User: The target is a YdhG-like domain-containing protein.

Target sequence: MMKPPAASVDDYLARLPADQRAALEVLRGQIRAAAPEAVEAISYGLPTFKLNGNLVHFGAAAKHCAFYPGAVMDVFAERLAGFDTAKGTIRFQPAAPLPPDLVEDIVRHRVARNVEIAAERAKRKL

Starting minibinder sequence: NIITLEQLEKELKKLDELEKNAGDEDWSKLDEEIDEIESILEEIAEGEPSEYSRILKKKIKEVHNKKVKLVPKWFEKELSQ

This is the structural model for those sequences.
């Protein structure tokens, strides 16, 4: 059963069990450090960072935490071997946070993708 | 403008295809493709007389509304586990 959408990332995280909240605060900090110009919002009912559009999402399900970097994670297939992944999704348990360097590299790749798209759209307007 | 109408039809066909295949794509692909459709329609609307511009702006709102329905469906599948 879906809850009403949270008004902010802080509100979303405050609703979570303590272990999931703490783990997602760590992930939140890692994303912010990798993309300091990104802005937080709620999109699709989830904590979201935006920079030239939606950058990444993250959140929690009943049995895991999740990081949603999208299609750019295909670039990281070898580094993601052994992780619990689905299309556009990396699942993790609060006790086993994602490696900081992996999160940083994924986020920076996503930033580069968003910049590329924005540049392509700007060329069309000329 | 025939080029403008041809481009509109092309973008609407892309949207139809994305709707059919929404369950097979991740959030970022859906988000990127639909935003691109919106961007192209906005550009067409800016170049049209006011009557057609109004119609296109209404269509752009419909495309946006589809995005906010399609992308959450992907997340609903993921979050239900």
């Amino acid at each position: 059963m879906m809850k009403p959408p949270a008004a902010s990332v802080d509100d979303y995280l405050a609703r979570l069990p303590a272990d999931q909240r703490a783990a997602l605060e760590v992930l939140r900090g890692q994303i912010r450090a990798a993309a300091p110009e990104a802005v937080e919002a709620i999109s699709y009912g989830l904590p979201t960072f935006k920079l030239n559009g939606n950058l990444v999402h993250f959140g929690a399900a009943a049995k895991h935490c999740a990081f949603y970097p999208g299609a750019v994670m295909d670039v990281f297939a070898e580094r993601l071997a052994g992780f619990d992944t689905a299309k556009g999704t990396i699942r993790f348990q609060p006790a086993a946070p994602l490696p900081p360097d992996l999160v940083e590299d994924i986020v920076r790749h996503r930033v580069a993708r968003n910049v590329e798209i924005a540049a392509e759209r700007a060329k069309r307007k000329l | 403008n025939i080029i403008t109408l041809e481009q509109l039809e092309k973008e609407l066909k892309k949207l139809d295809e994305l709707e059919k295949n929404a369950g097979d794509e991740d959030w970022s692909k859906l988000d990127e493709e639909i935003d691109e459709i919106e961007s192209i329609l906005e550009e067409i609307a800016e170049g049209e007389p006011s009557e057609y511009s109004r119609i296109l702006k209404k269509k752009i709102k419909e495309v946006h509304n589809k995005k906010v329905k399609l992308v959450p469906k992907w997340f609903e599948k993921e979050l239900s586990q």

All structures and binding changes discussed here are computed predictions, not experimental observations.

With the starting binder as the template, what does D26L/V71M/W74V do?

Advisor: Predicted affinity is about the same. In the binder's loop, L26 still rests against target G70, A71 and K87, but lacks aspartate's hydrogen bond to the A71 backbone. On binder helix 3, M71 covers target Y44 as valine did, while the smaller V74 loses target Y68. None of these substitutions is kept.

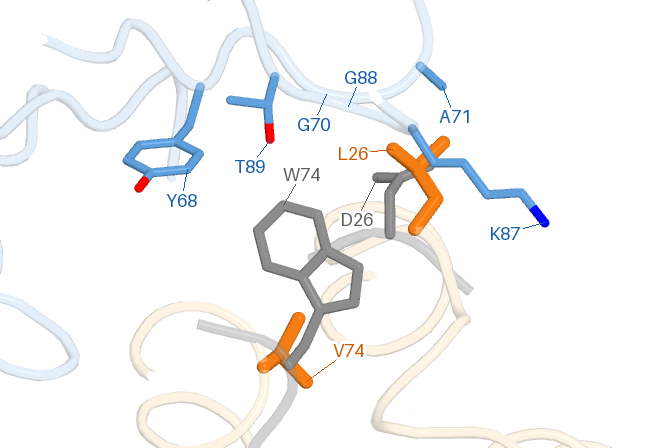
D26L and W74V near target Y68, G70, A71 and K87, with old side chains gray, new ones orange and target residues blue. In every panel, a dashed line is a polar contact in that particular model; the text follows the consensus of the predictions, so the two can differ.

User: What about S39Q, on helix 2?

Advisor: The calculation shows no real preference. Serine's hydrogen bond to target R124 gives way to packing between the longer glutamine and target R121, apparently an even trade. The template stays.

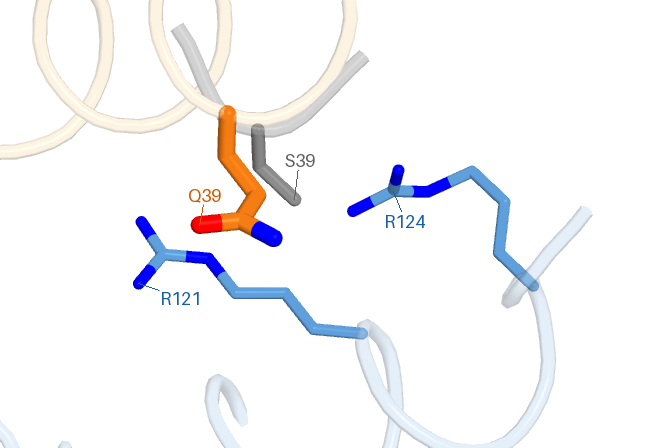
S39Q beside target R121 and R124.

User: How does E36K/I40V/Q81I fare?

Advisor: It is expected to leave affinity much as it was, and is not adopted. Reversing the charge at binder position 36 removes salt bridges to target R121 and R124 and puts lysine near the likewise positive target R113. The shorter V40 loses target R124, and the binder's terminal I81 makes no lasting contact. The contacts do not explain why these losses are tolerated.

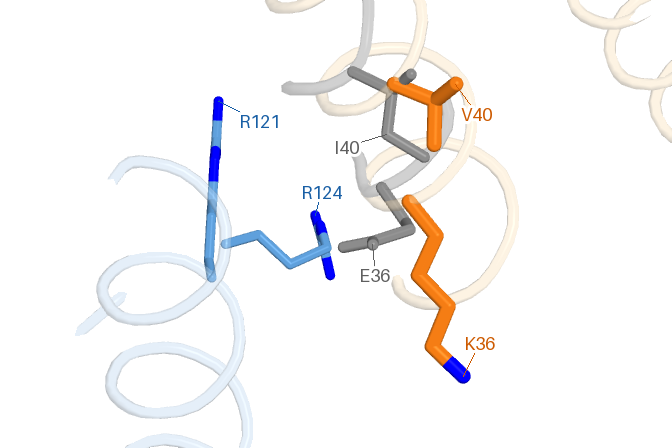
E36K and I40V with target R121 and R124.

User: And E25H, in the loop before helix 2?

Advisor: Predicted binding hardly moves. Histidine, like glutamate, only grazes target K87. Binder W74 also picks up contact with that lysine, but the template is unchanged.

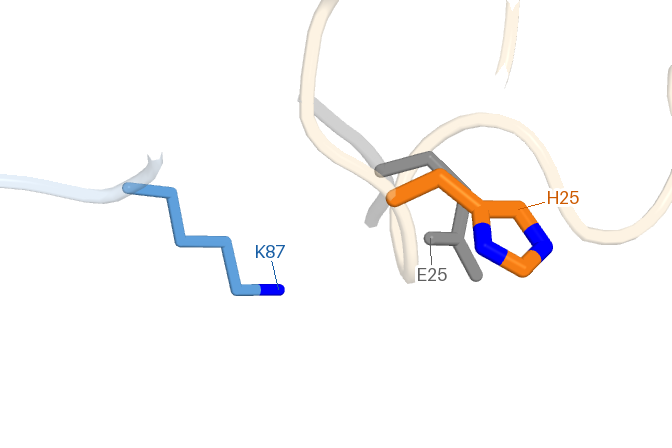
E25H next to target K87.

User: What happens with S39E?

Advisor: The design is neutral in the calculation and is set aside. Glutamate forms a salt bridge with target K125 in place of serine's hydrogen bond to target R124. Elsewhere, binder W27 gains target K87 and G88 while binder D26 loses target G70 and A71, so gains and losses may cancel.

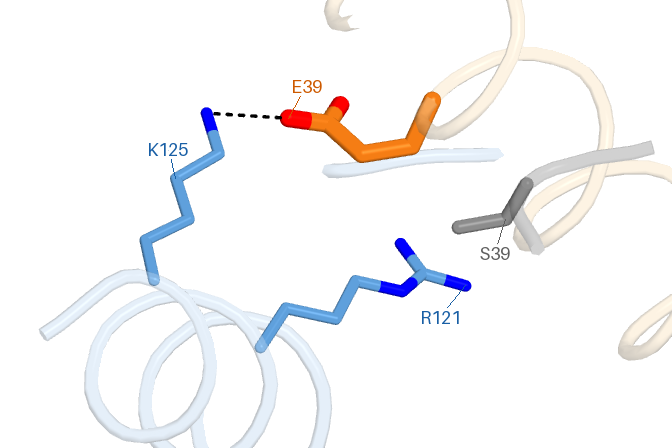
S39E with target R121 and K125, the old binder overlaid on the new pose.

User: Does D31E, on helix 2, change anything?

Advisor: Predicted affinity holds level, so aspartate stays. Both acids hydrogen-bond to target Y44 and N54. Glutamate, one methylene longer, also packs against them, with no evident benefit.

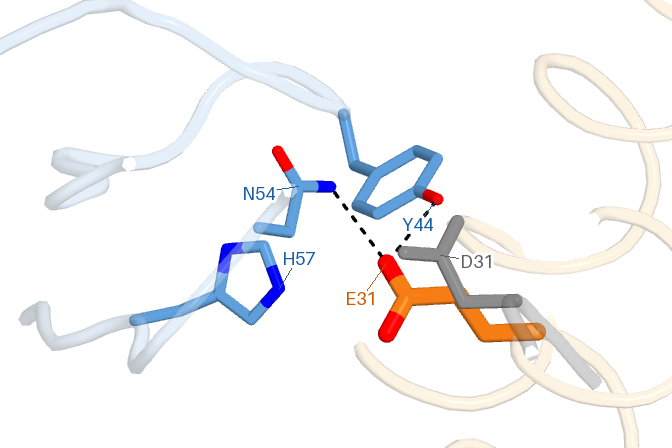
D31E among target Y44, N54 and H57.

User: What does S39D do?

Advisor: It is predicted to have little effect on binding. Aspartate pairs with target R121, replacing the hydrogen bond to target R124, and binder D26 and W27 shift contacts much as with S39E. Exposed salt bridges often yield little because water already solvates both charges, which may apply here. The template keeps serine.

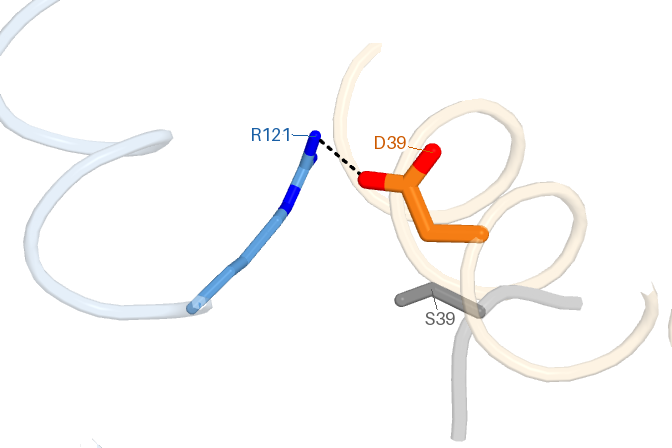
S39D near target R121, with the old binder superimposed on the new pose.

User: How about D31T?

Advisor: The calculation puts it on a par with the template, which stands. Threonine lies against target Y44 but gives up aspartate's hydrogen bonds to target Y44 and N54. Together with D31E, this suggests that those bonds are dispensable in this template.

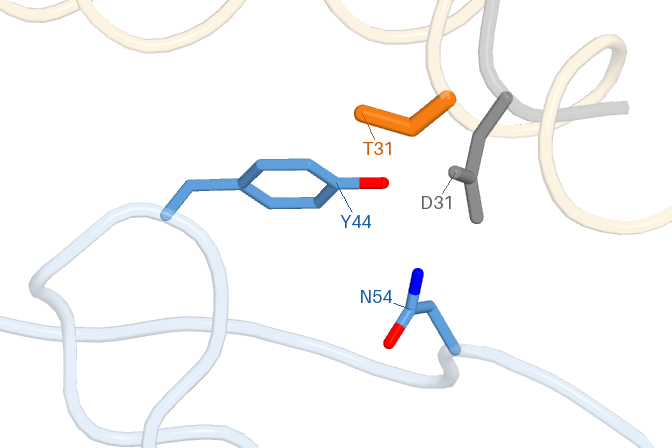
D31T beside target Y44 and N54.

User: What comes of combining D24S/S39D/E78D?

Advisor: Expected affinity is again similar, and nothing carries forward. Binder position 24 bonds to target K87 through its own backbone, so serine preserves that link. Binder D39 again pairs with target R121. On helix 3, the shorter D78 keeps the salt bridge to target R91 and the packing against target Y68, adding a hydrogen bond to that tyrosine but losing target T89.

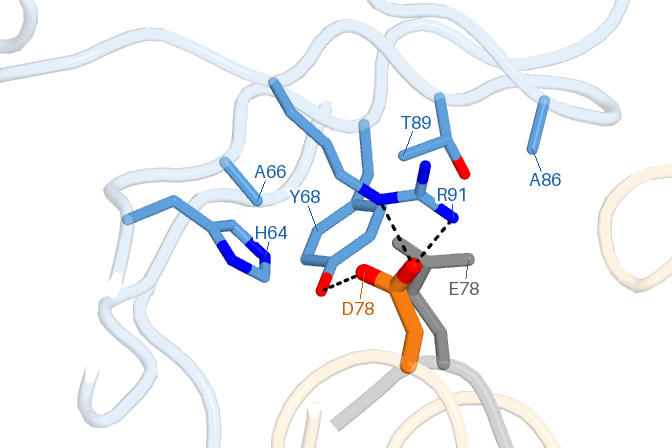
E78D with nearby target residues including Y68, T89 and R91.

User: And D26S?

Advisor: Binding is predicted to be essentially unchanged, leaving the template in place. Serine retains the hydrogen bond to the target's A71 backbone and most of aspartate's packing, losing target G88. Since the design containing L26 also ties, this loop position seems permissive.

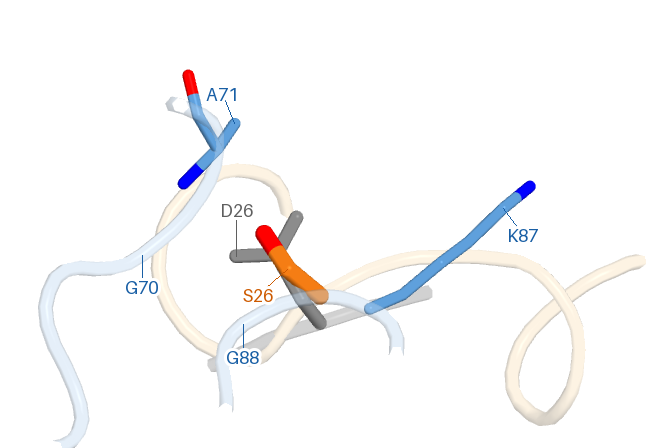
D26S against target G70, A71, K87 and G88.

User: What is the result of D35N/I37F/E43L, all on helix 2?

Advisor: Predicted affinity is higher, and this design becomes the template. Where binder D35 only brushed target R121, the neutral N35 settles against target G53 and N54 and hydrogen-bonds to the N54 backbone. Binder L43 exchanges a salt bridge with target R124 for packing against that arginine and target L126, a natural nonpolar partner. Binder F37, like the isoleucine before it, has no stable target contact.

Elsewhere, binder I2 reaches target R124, and binder W27 gains target K87 and G88 as binder D26 leaves target G70 and A71. The contacts of N35 and L43 plausibly account for the gain, but no substitution is tested alone.

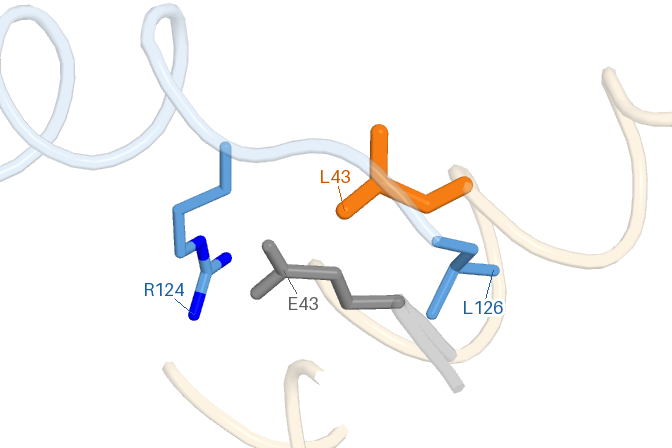
E43L with target R124 and L126, the old binder overlaid on the new pose.

User: From that template, what does E25Y/W27S/N35L do?

Advisor: It is expected to reduce affinity sharply and is dropped. The binder can no longer be placed reliably on the target, so only the old contacts offer clues. In the template, binder W27 lies against target H57, Y68, G70 and G88 and hydrogen-bonds to target T89 and the K87 backbone. Serine is far too small to cover that surface. Leucine lacks the amide of binder N35, which bonds to target N54, while binder position 25 had only a glancing contact. The first two losses are plausible causes, but this design cannot separate the substitutions.

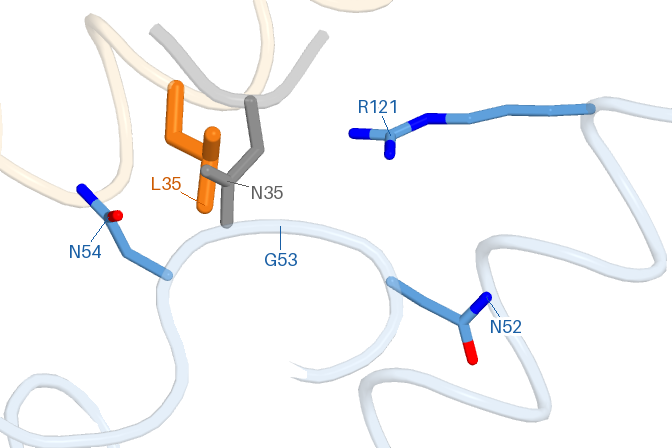
N35L near target N52, G53, N54 and R121, with the variant laid onto the earlier design's pose.

User: What about W27M by itself?

Advisor: Predicted affinity is lower, so tryptophan stays. Methionine holds none of the contacts that the indole ring makes from helix 2. It is hydrophobic but narrow and flexible, suggesting that this site needs a broad ring, hydrogen bonding or both. Farther away, binder E36 loses its salt bridge to target R121, and binder I2 and L43 part from target R124.

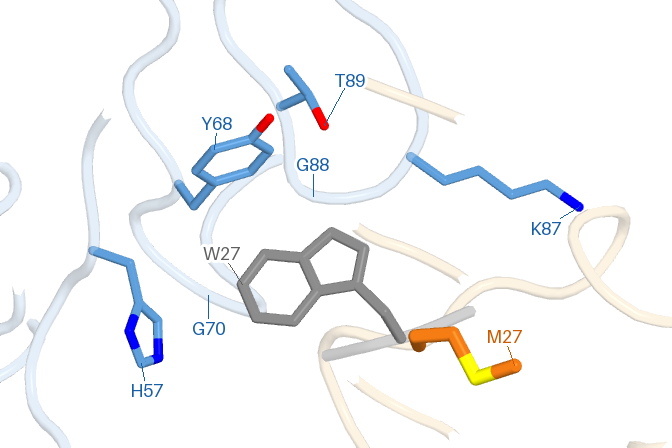
W27M amid target H57, Y68, G70, K87, G88 and T89.

User: And E25Y by itself?

Advisor: This substitution is predicted to boost binding and joins the template. Tyrosine only skims target K87, as glutamate did, so its own contacts do not explain the gain. Binder E78 adds a hydrogen bond to target Y68, while binder D24 and W27 lose theirs to target K87 and T89, respectively. Removing the charge may not be the whole story, since E25H was neutral in the starting binder. The result also suggests that the drop with E25Y/W27S/N35L stems from one or both of the other substitutions.

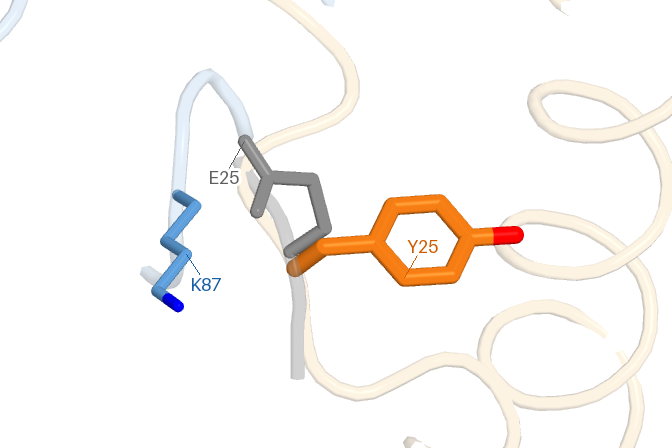
E25Y next to target K87.

User: How does P72E, on helix 3, compare?

Advisor: It is strongly favored by the calculation and gives the new template. Glutamate lies against target Y44, just as proline did. Binder W27 regains its hydrogen bond to target T89, while backbone hydrogen bonds from the binder's tail, at L79 and Q81, to the target's A62–K63 segment disappear. These contacts do not account for so large a gain. Proline lacks a backbone NH and disrupts helices, so replacing it may steady helix 3, though that is an inference.

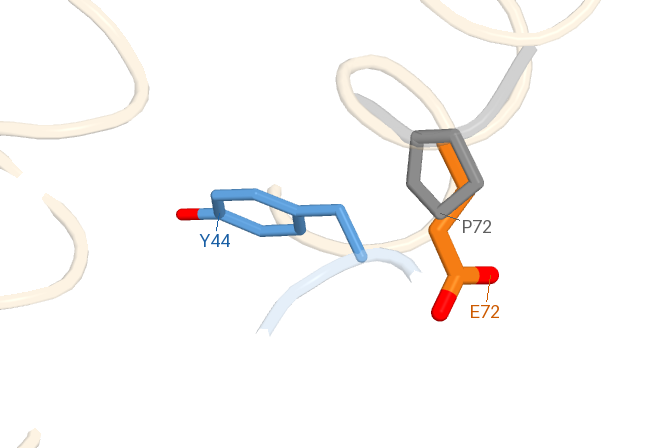
P72E beside target Y44.

User: What does W27L do in this background?

Advisor: It is predicted to diminish binding, and the template retains W27. Leucine, like methionine, makes no persistent contact with the target. Binder D31 and F75 now touch target H57, and binder W74 touches target Y68, but this evidently does not make up for the indole. The salt bridge between binder E32 and target R113 also goes. Hydrophobicity alone again appears insufficient.

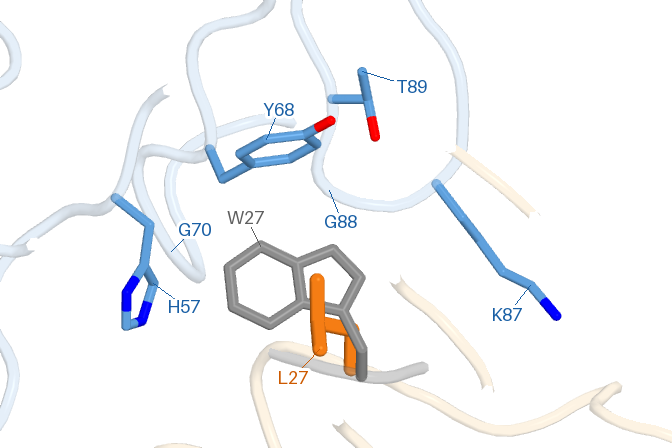
W27L amid target H57, Y68, G70, K87, G88 and T89.

User: Which design is best overall?

Advisor: The one carrying E25Y/D35N/I37F/E43L/P72E. Its predicted affinity is far higher than the starting binder's, and its interface is modelled with confidence.

Final sequence: NIITLEQLEKELKKLDELEKNAGDYDWSKLDEEINEFESILELIAEGEPSEYSRILKKKIKEVHNKKVKLVEKWFEKELSQ

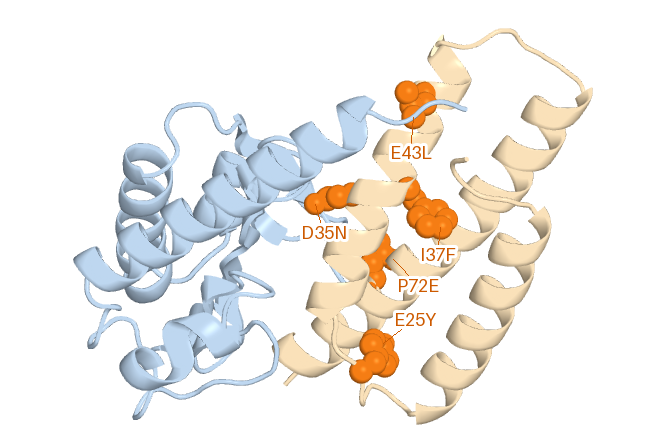
The whole final complex, with the target pale blue, the binder pale orange and side chains that differ from the start as orange spheres.

User: What does this target want from a binder?

Advisor: The predictions most clearly favor tryptophan at binder position 27, spanning target H57, Y68, G70 and G88. Along helix 2, they favor a design with an amide at 35 for the target's N54 backbone and a nonpolar side chain at 43 for target L126, although these arrive together with F37. They also prefer tyrosine at binder position 25 and, strongly, glutamate over proline at 72.

In the final model, binder V71, F75 and L79 supply nonpolar cover for target Y44, L46, A61 and Y68, and binder D31 hydrogen-bonds to target Y44, N54 and H57. Binder acids meet target arginines: E32 with R110 and R113, E36 with R121 and R124, and E78 with R91. Binder E32, F75 and L79 are never varied, so their roles rest on contacts alone.

The predictions argue against small or aliphatic replacements for binder W27 and against proline at 72, and they show no reward for simply adding a salt bridge at position 39.